# Side-chain edits at the interface of a nanobody and a GGDEF domain-containing protein

Target, a GGDEF domain-containing protein from Halarsenatibacter silvermanii: MADIGKDIETSAEKSTEKLNKSGKDKLKTALSMEINRSMRADLSFTLMKIYLPQNLEQEEMRSVKDNITGKIRSIDQIYFLAENIYAFLLPLTDLEGSEVFLDKMKTIVEDNTSLEKESVEREFIIFPQDVVEEDNASPQKQSEYREKMIENIDLE

Starting nanobody: QVQLQESGGGLVQPGGSLRLSCIASGRTSTLNYMGWFRQVPGKERTFVSGIRLPPGKTYYVNSVKGRFTISRDRAKNTVYLQMNSLKPEDTAVYYCAAGRGRSSPDYWGQGTQVTVSS

The site spanned the target's strand residues Glu121 to Ile126 and neighboring Tyr51, flanked by helices bearing Leu95, Glu99, Leu102, Lys148 and Asn152, and by the loop residues Asp130 and Asp154. Nanobody numbering is sequential and follows no antibody scheme. All structures and effects on binding were calculated, and none was measured.

## CDR3 and CDR1 around the target strand

The first variant, R100N, replaced a CDR3 arginine that lay against target Phe124 and Asp130 and formed a salt bridge with the latter. Predicted affinity fell sharply. No reliable binding mode emerged, probably because the short, neutral asparagine could supply neither the reach nor the charge of arginine.

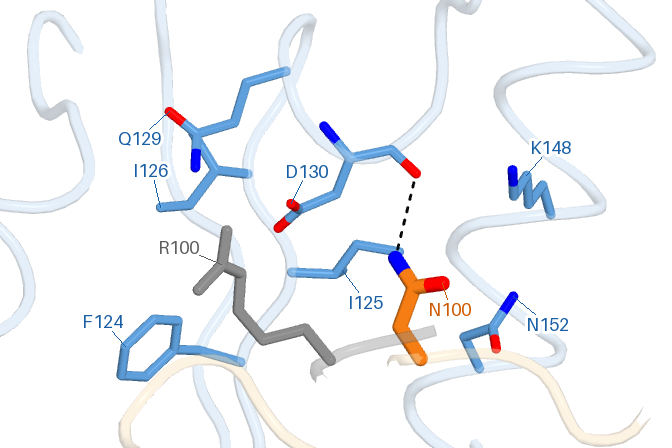
R100N near target Phe124 and Asp130, with the old side chain in gray, the new one in orange and target residues in blue. These views use one predicted model apiece and draw its polar contacts as dashes; the discussion ignores those that don't recur across predictions.

L31P/G101L changed a CDR1 leucine that hydrogen-bonded to target Arg122 through the backbone, and a CDR3 glycine that only grazed target Asn152. The pair was predicted to be tolerated, ranking about level with the starting design, which was retained. Leu101 settled against target Ile125, Lys148 and Asn152, whereas Pro31, which lacks a backbone NH, made no lasting contact. Nanobody Thr30 gained a backbone bond to Arg122, but Ser29 lost its own, and Arg27 lost its salt bridge with target Glu99. Gains in CDR3 may have offset losses in CDR1.

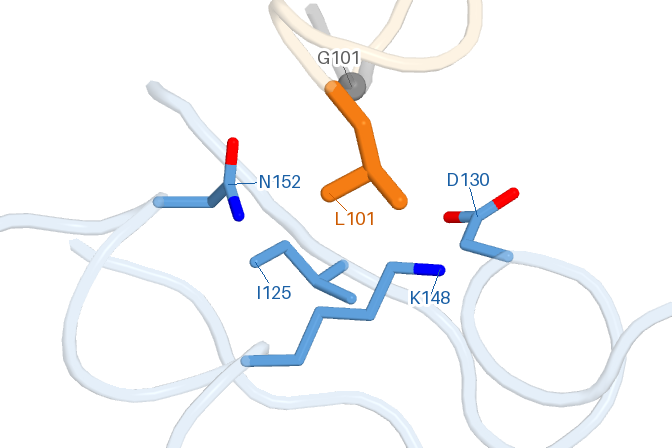
G101L beside target Ile125, Lys148 and Asn152.

N32Y/R52H altered two neighbors of target Glu123. Asn32 in CDR1 rested on it and hydrogen-bonded to the target's Phe124 backbone. Arg52 in CDR2 formed a salt bridge with it, bonded to the target's Asn152 backbone and touched Asp154. The calculation strongly disfavored this variant and gave no dependable placement. Either the bulk of tyrosine or the loss of arginine's charge could have been responsible.

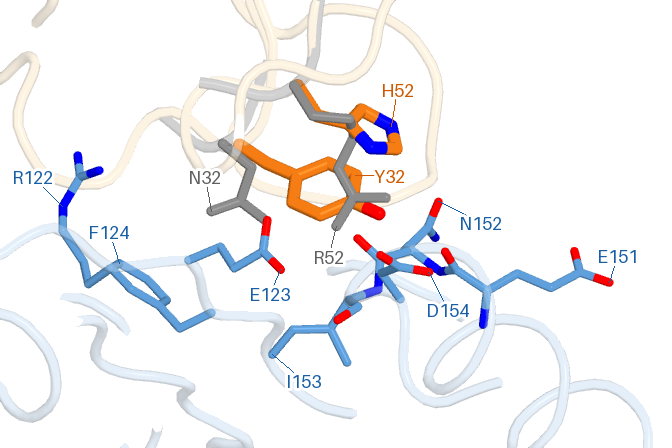
N32Y/R52H, overlaid on the earlier pose, near target Glu123, Phe124, Asn152 and Asp154.

In S29T/L31P, both original CDR1 residues made backbone hydrogen bonds to target Arg122. Computed binding went down steeply, and the complex could not be modelled with confidence. Since Pro31 had been tolerated alongside Leu101, proline alone was not an obvious explanation. The branched threonine may have strained the loop further, or Leu101 may have been needed to compensate.

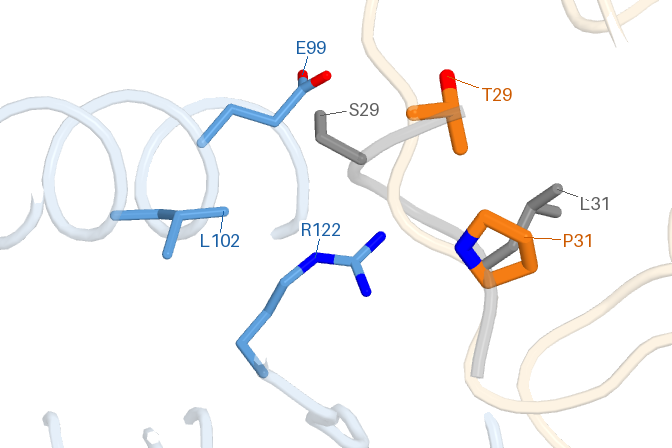
S29T/L31P, overlaid on the earlier pose, near target Glu99, Leu102 and Arg122.

## CDR2 and CDR3 facing the acidic residues

R52Y/R100Q replaced the arginines paired with target Glu123 and Asp130, respectively. It was predicted to be highly damaging, and its position on the target was uncertain. Both replacements could form hydrogen bonds but neither was charged, a likely drawback on this acidic surface.

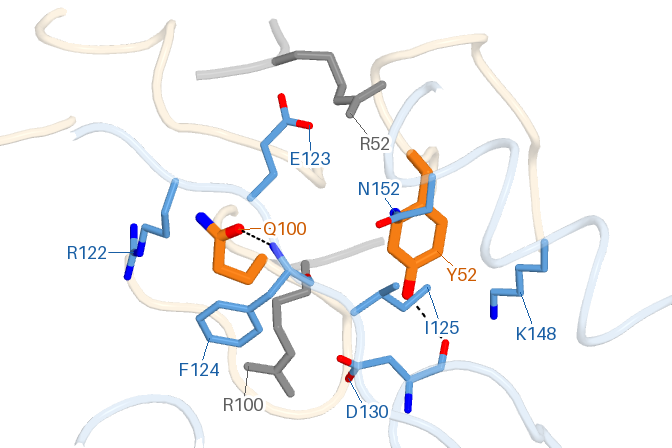
R52Y/R100Q near target Glu123, Phe124, Asp130 and Asn152.

P55V/R100Y exchanged a CDR2 proline that brushed target Tyr51, together with the arginine spanning target Phe124 and Asp130. The modelled interface deteriorated greatly, leaving no trustworthy pose. Tyrosine could not form the Asp130 salt bridge, which may have sufficed to explain the result, although the valine's share was unknown.

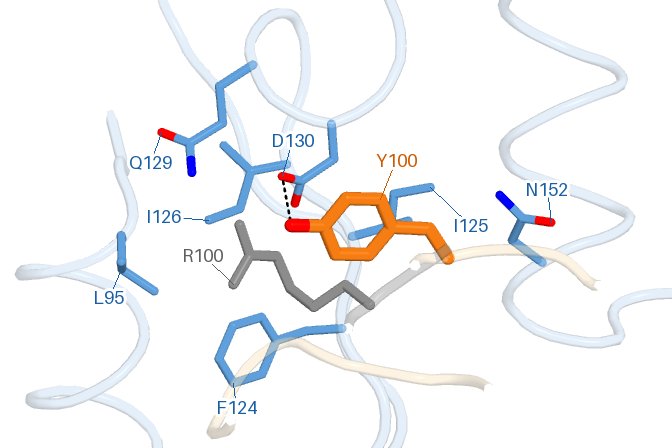
R100Y near target Phe124, Ile126 and Asp130.

P54K/R100L combined another replacement of that arginine with an edit to Pro54, which nestled against target Tyr51, Glu121, Arg122 and Glu123. Predicted affinity again fell by a wide margin, with no convincing arrangement of the partners. Leucine offered Asp130 no charge, and a flexible lysine may have filled the proline's niche poorly despite the nearby glutamates.

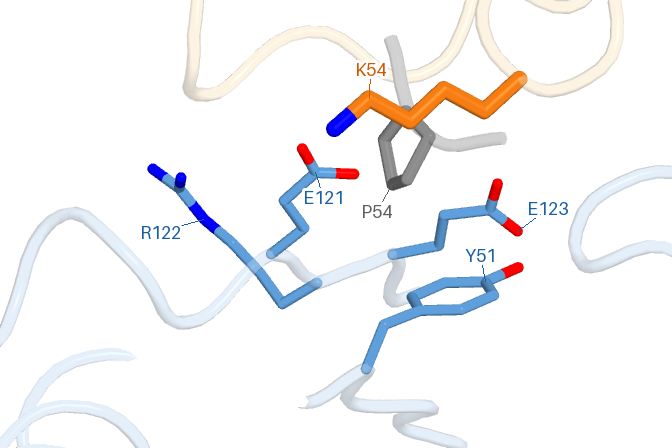
P54K among target Tyr51, Glu121, Arg122 and Glu123.

P55T changed only the proline at the edge of target Tyr51. This edit was predicted to be advantageous, and the variant became the best design so far. Thr55 packed against the tyrosine, perhaps because removing the proline ring let the loop settle closer. Elsewhere, nanobody Pro54 lost contact with target Glu121, framework Arg72 lost its salt bridge to that residue, and nanobody Asp106 approached the like-charged target Asp130. The contacts therefore explained the gain only in part.

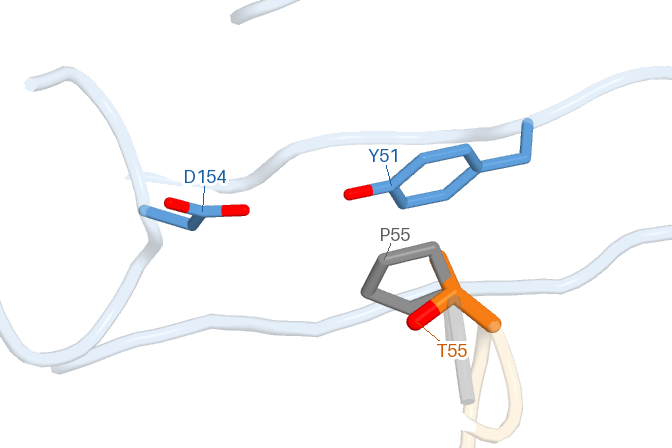
P55T with target Tyr51 and Asp154.

## CDR1 and CDR3 between the strand and the helices

S29F/G101V, made on the Thr55 design, enlarged two small residues. Ser29 had offered a backbone bond to target Arg122, and Gly101 had scarcely reached target Asn152. Computed binding went up substantially, making this the best design so far and the parent of the next variants. Phe29 kept the backbone bond and lay against target Glu99, Leu102 and Phe124, while neighboring Thr30 withdrew from Glu99 and Phe124. Val101 met target Asp130, Lys148 and Asn152. Both side chains plausibly covered surface that had been poorly filled, but their contributions were not separated.

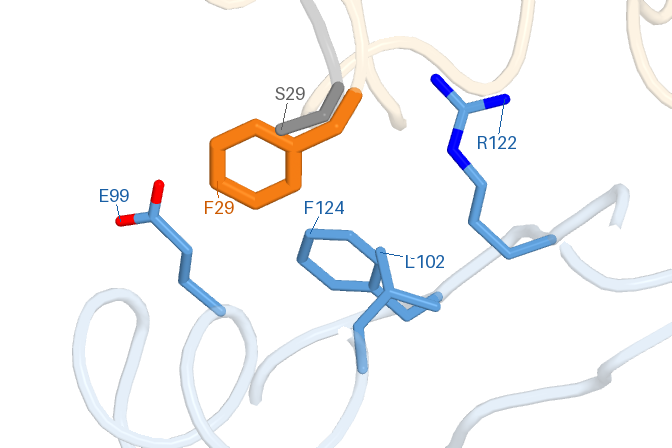
S29F against target Glu99, Leu102, Arg122 and Phe124.

N32L replaced the asparagine that touched target Glu123 and bonded to the Phe124 backbone. The modelled interface deteriorated severely, and no clear pose remained. Leucine is similar in size but cannot hydrogen-bond through its side chain, which suggested that the asparagine's amide mattered.

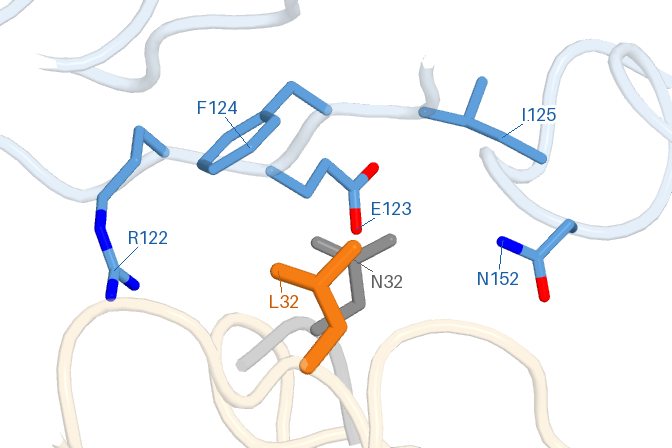
N32L near target Glu123 and Phe124.

R100T revisited the arginine lying on target Phe124 and paired with Asp130. The calculation disfavored it heavily. Thr100 touched target Ile125 and Asp130, but the salt bridge and Phe124 contact were gone, and nanobody Val101 no longer reached Asp130. As with asparagine, a short neutral side chain appeared to be an inadequate substitute.

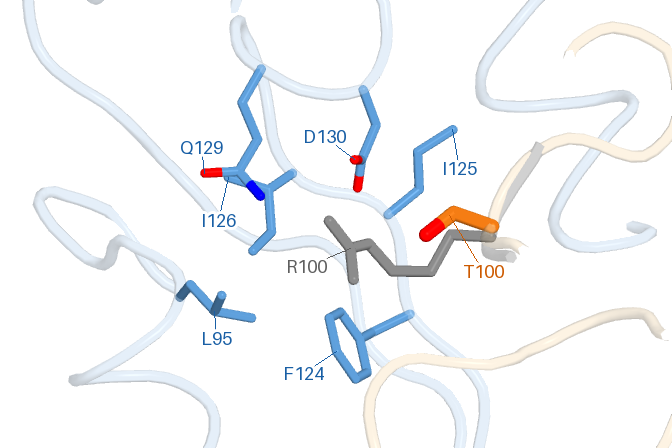
R100T near target Phe124, Ile125 and Asp130.

## Polar anchors and their neighbors

R52Y/R102K edited two nanobody arginines. In the best design so far, Arg52 formed salt bridges with target Glu123 and Asp154 and hydrogen-bonded to Tyr51, though it sat near the like-charged Lys49. Arg102 in CDR3 made a backbone bond to target Asn152. Predicted affinity fell markedly. Lys102 preserved that bond, and nanobody Thr30 regained contact with target Phe124. Tyr52 touched both acids and hydrogen-bonded to Glu123, but the salt bridges and the Tyr51 bond were lost. This made position 52 the likelier cause, although it was not tested alone.

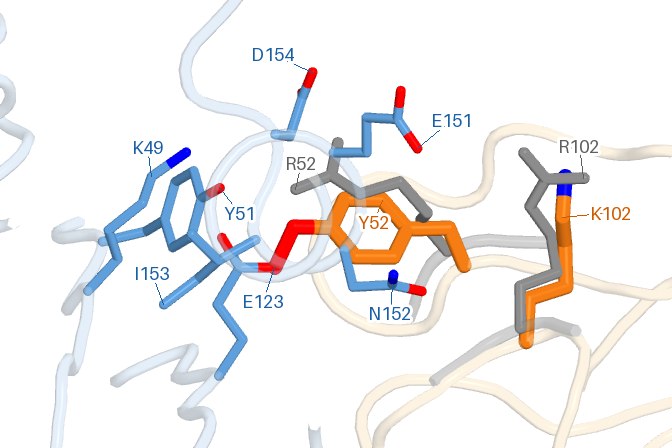
R52Y/R102K near target Tyr51, Glu123, Asn152 and Asp154.

T30F/R100K changed a CDR1 threonine that lightly touched target Leu95, Arg122 and Phe124, along with the arginine paired with target Asp130. Computed binding dropped a long way. Lys100 nevertheless kept the salt bridge and contacted target Phe124 and Ile126. Phe30 packed on target Leu95 and Phe124, while Phe29 lost target Leu102. The adjacent rings may have competed for space, or lysine may have been a poor stand-in for arginine's flat guanidinium group.

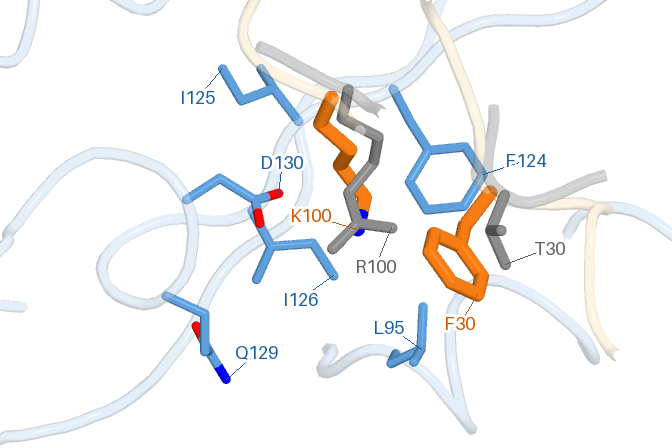
T30F/R100K near target Leu95, Phe124, Ile126 and Asp130.

N32K placed a positive charge where asparagine had rested on target Glu123 and bonded to the Phe124 backbone. The edit was predicted to be very damaging and yielded no credible complex. Despite the nearby acid, lysine was probably too long to reproduce the close fit of the amide against the strand.

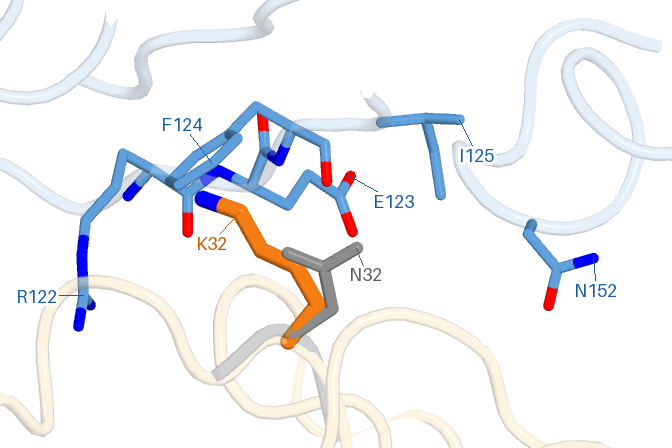
N32K, overlaid on the earlier pose, near target Glu123 and Phe124.

N32M/R100K replaced the asparagine bonded to the target's Phe124 backbone and the arginine paired with target Asp130. This combination was strongly disfavored by the calculation, which left its binding mode unresolved. Methionine, like every other replacement at position 32, lacked the short amide, but the lysine could also have contributed.

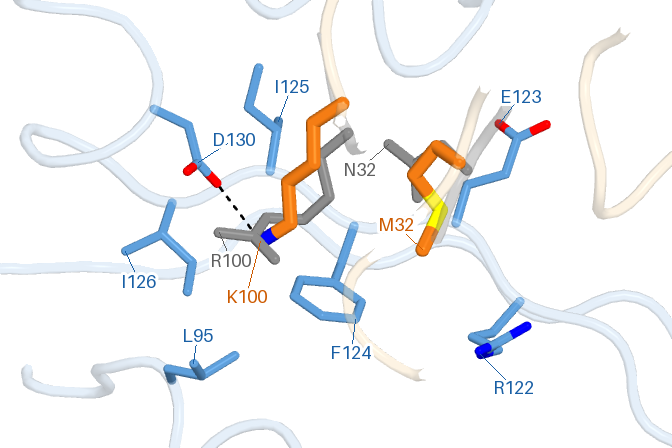
N32M/R100K near target Glu123, Phe124 and Asp130.

## Requirements of the site

The best design overall carried S29F/P55T/G101V. It ranked far above the starting nanobody in predicted binding, and its interface was modelled with confidence.

Final nanobody: QVQLQESGGGLVQPGGSLRLSCIASGRTFTLNYMGWFRQVPGKERTFVSGIRLPTGKTYYVNSVKGRFTISRDRAKNTVYLQMNSLKPEDTAVYYCAAGRVRSSPDYWGQGTQVTVSS

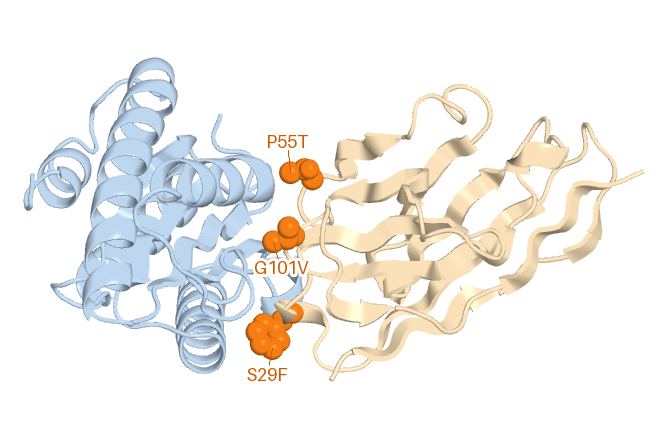
The final complex, with the target in pale blue, the nanobody in pale orange and the side chains that differ from the start as orange spheres.

The predictions favored a binder that kept its polar anchors. These were Asn32, a short amide against the target's Phe124 backbone; Arg100, reaching across target Phe124 to Asp130; and, on less direct evidence, Arg52 between target Glu123 and Asp154. Nanobody Arg27 and Arg74, which were never edited, paired with target Glu99 and Glu121, while the CDR1 backbone bonded to target Arg122.

Around these anchors, the calculations favored added packing: threonine at position 55 against target Tyr51 and, as a pair, an aromatic ring at 29 against target Leu102 and Phe124 with valine at 101 against target Lys148 and Asn152. They argued against replacing Asn32 or removing the charge at 100 or 52. Lysine at 100, lysine in place of Pro54 and a second ring at 30 also appeared best avoided, although each was tested only in combination.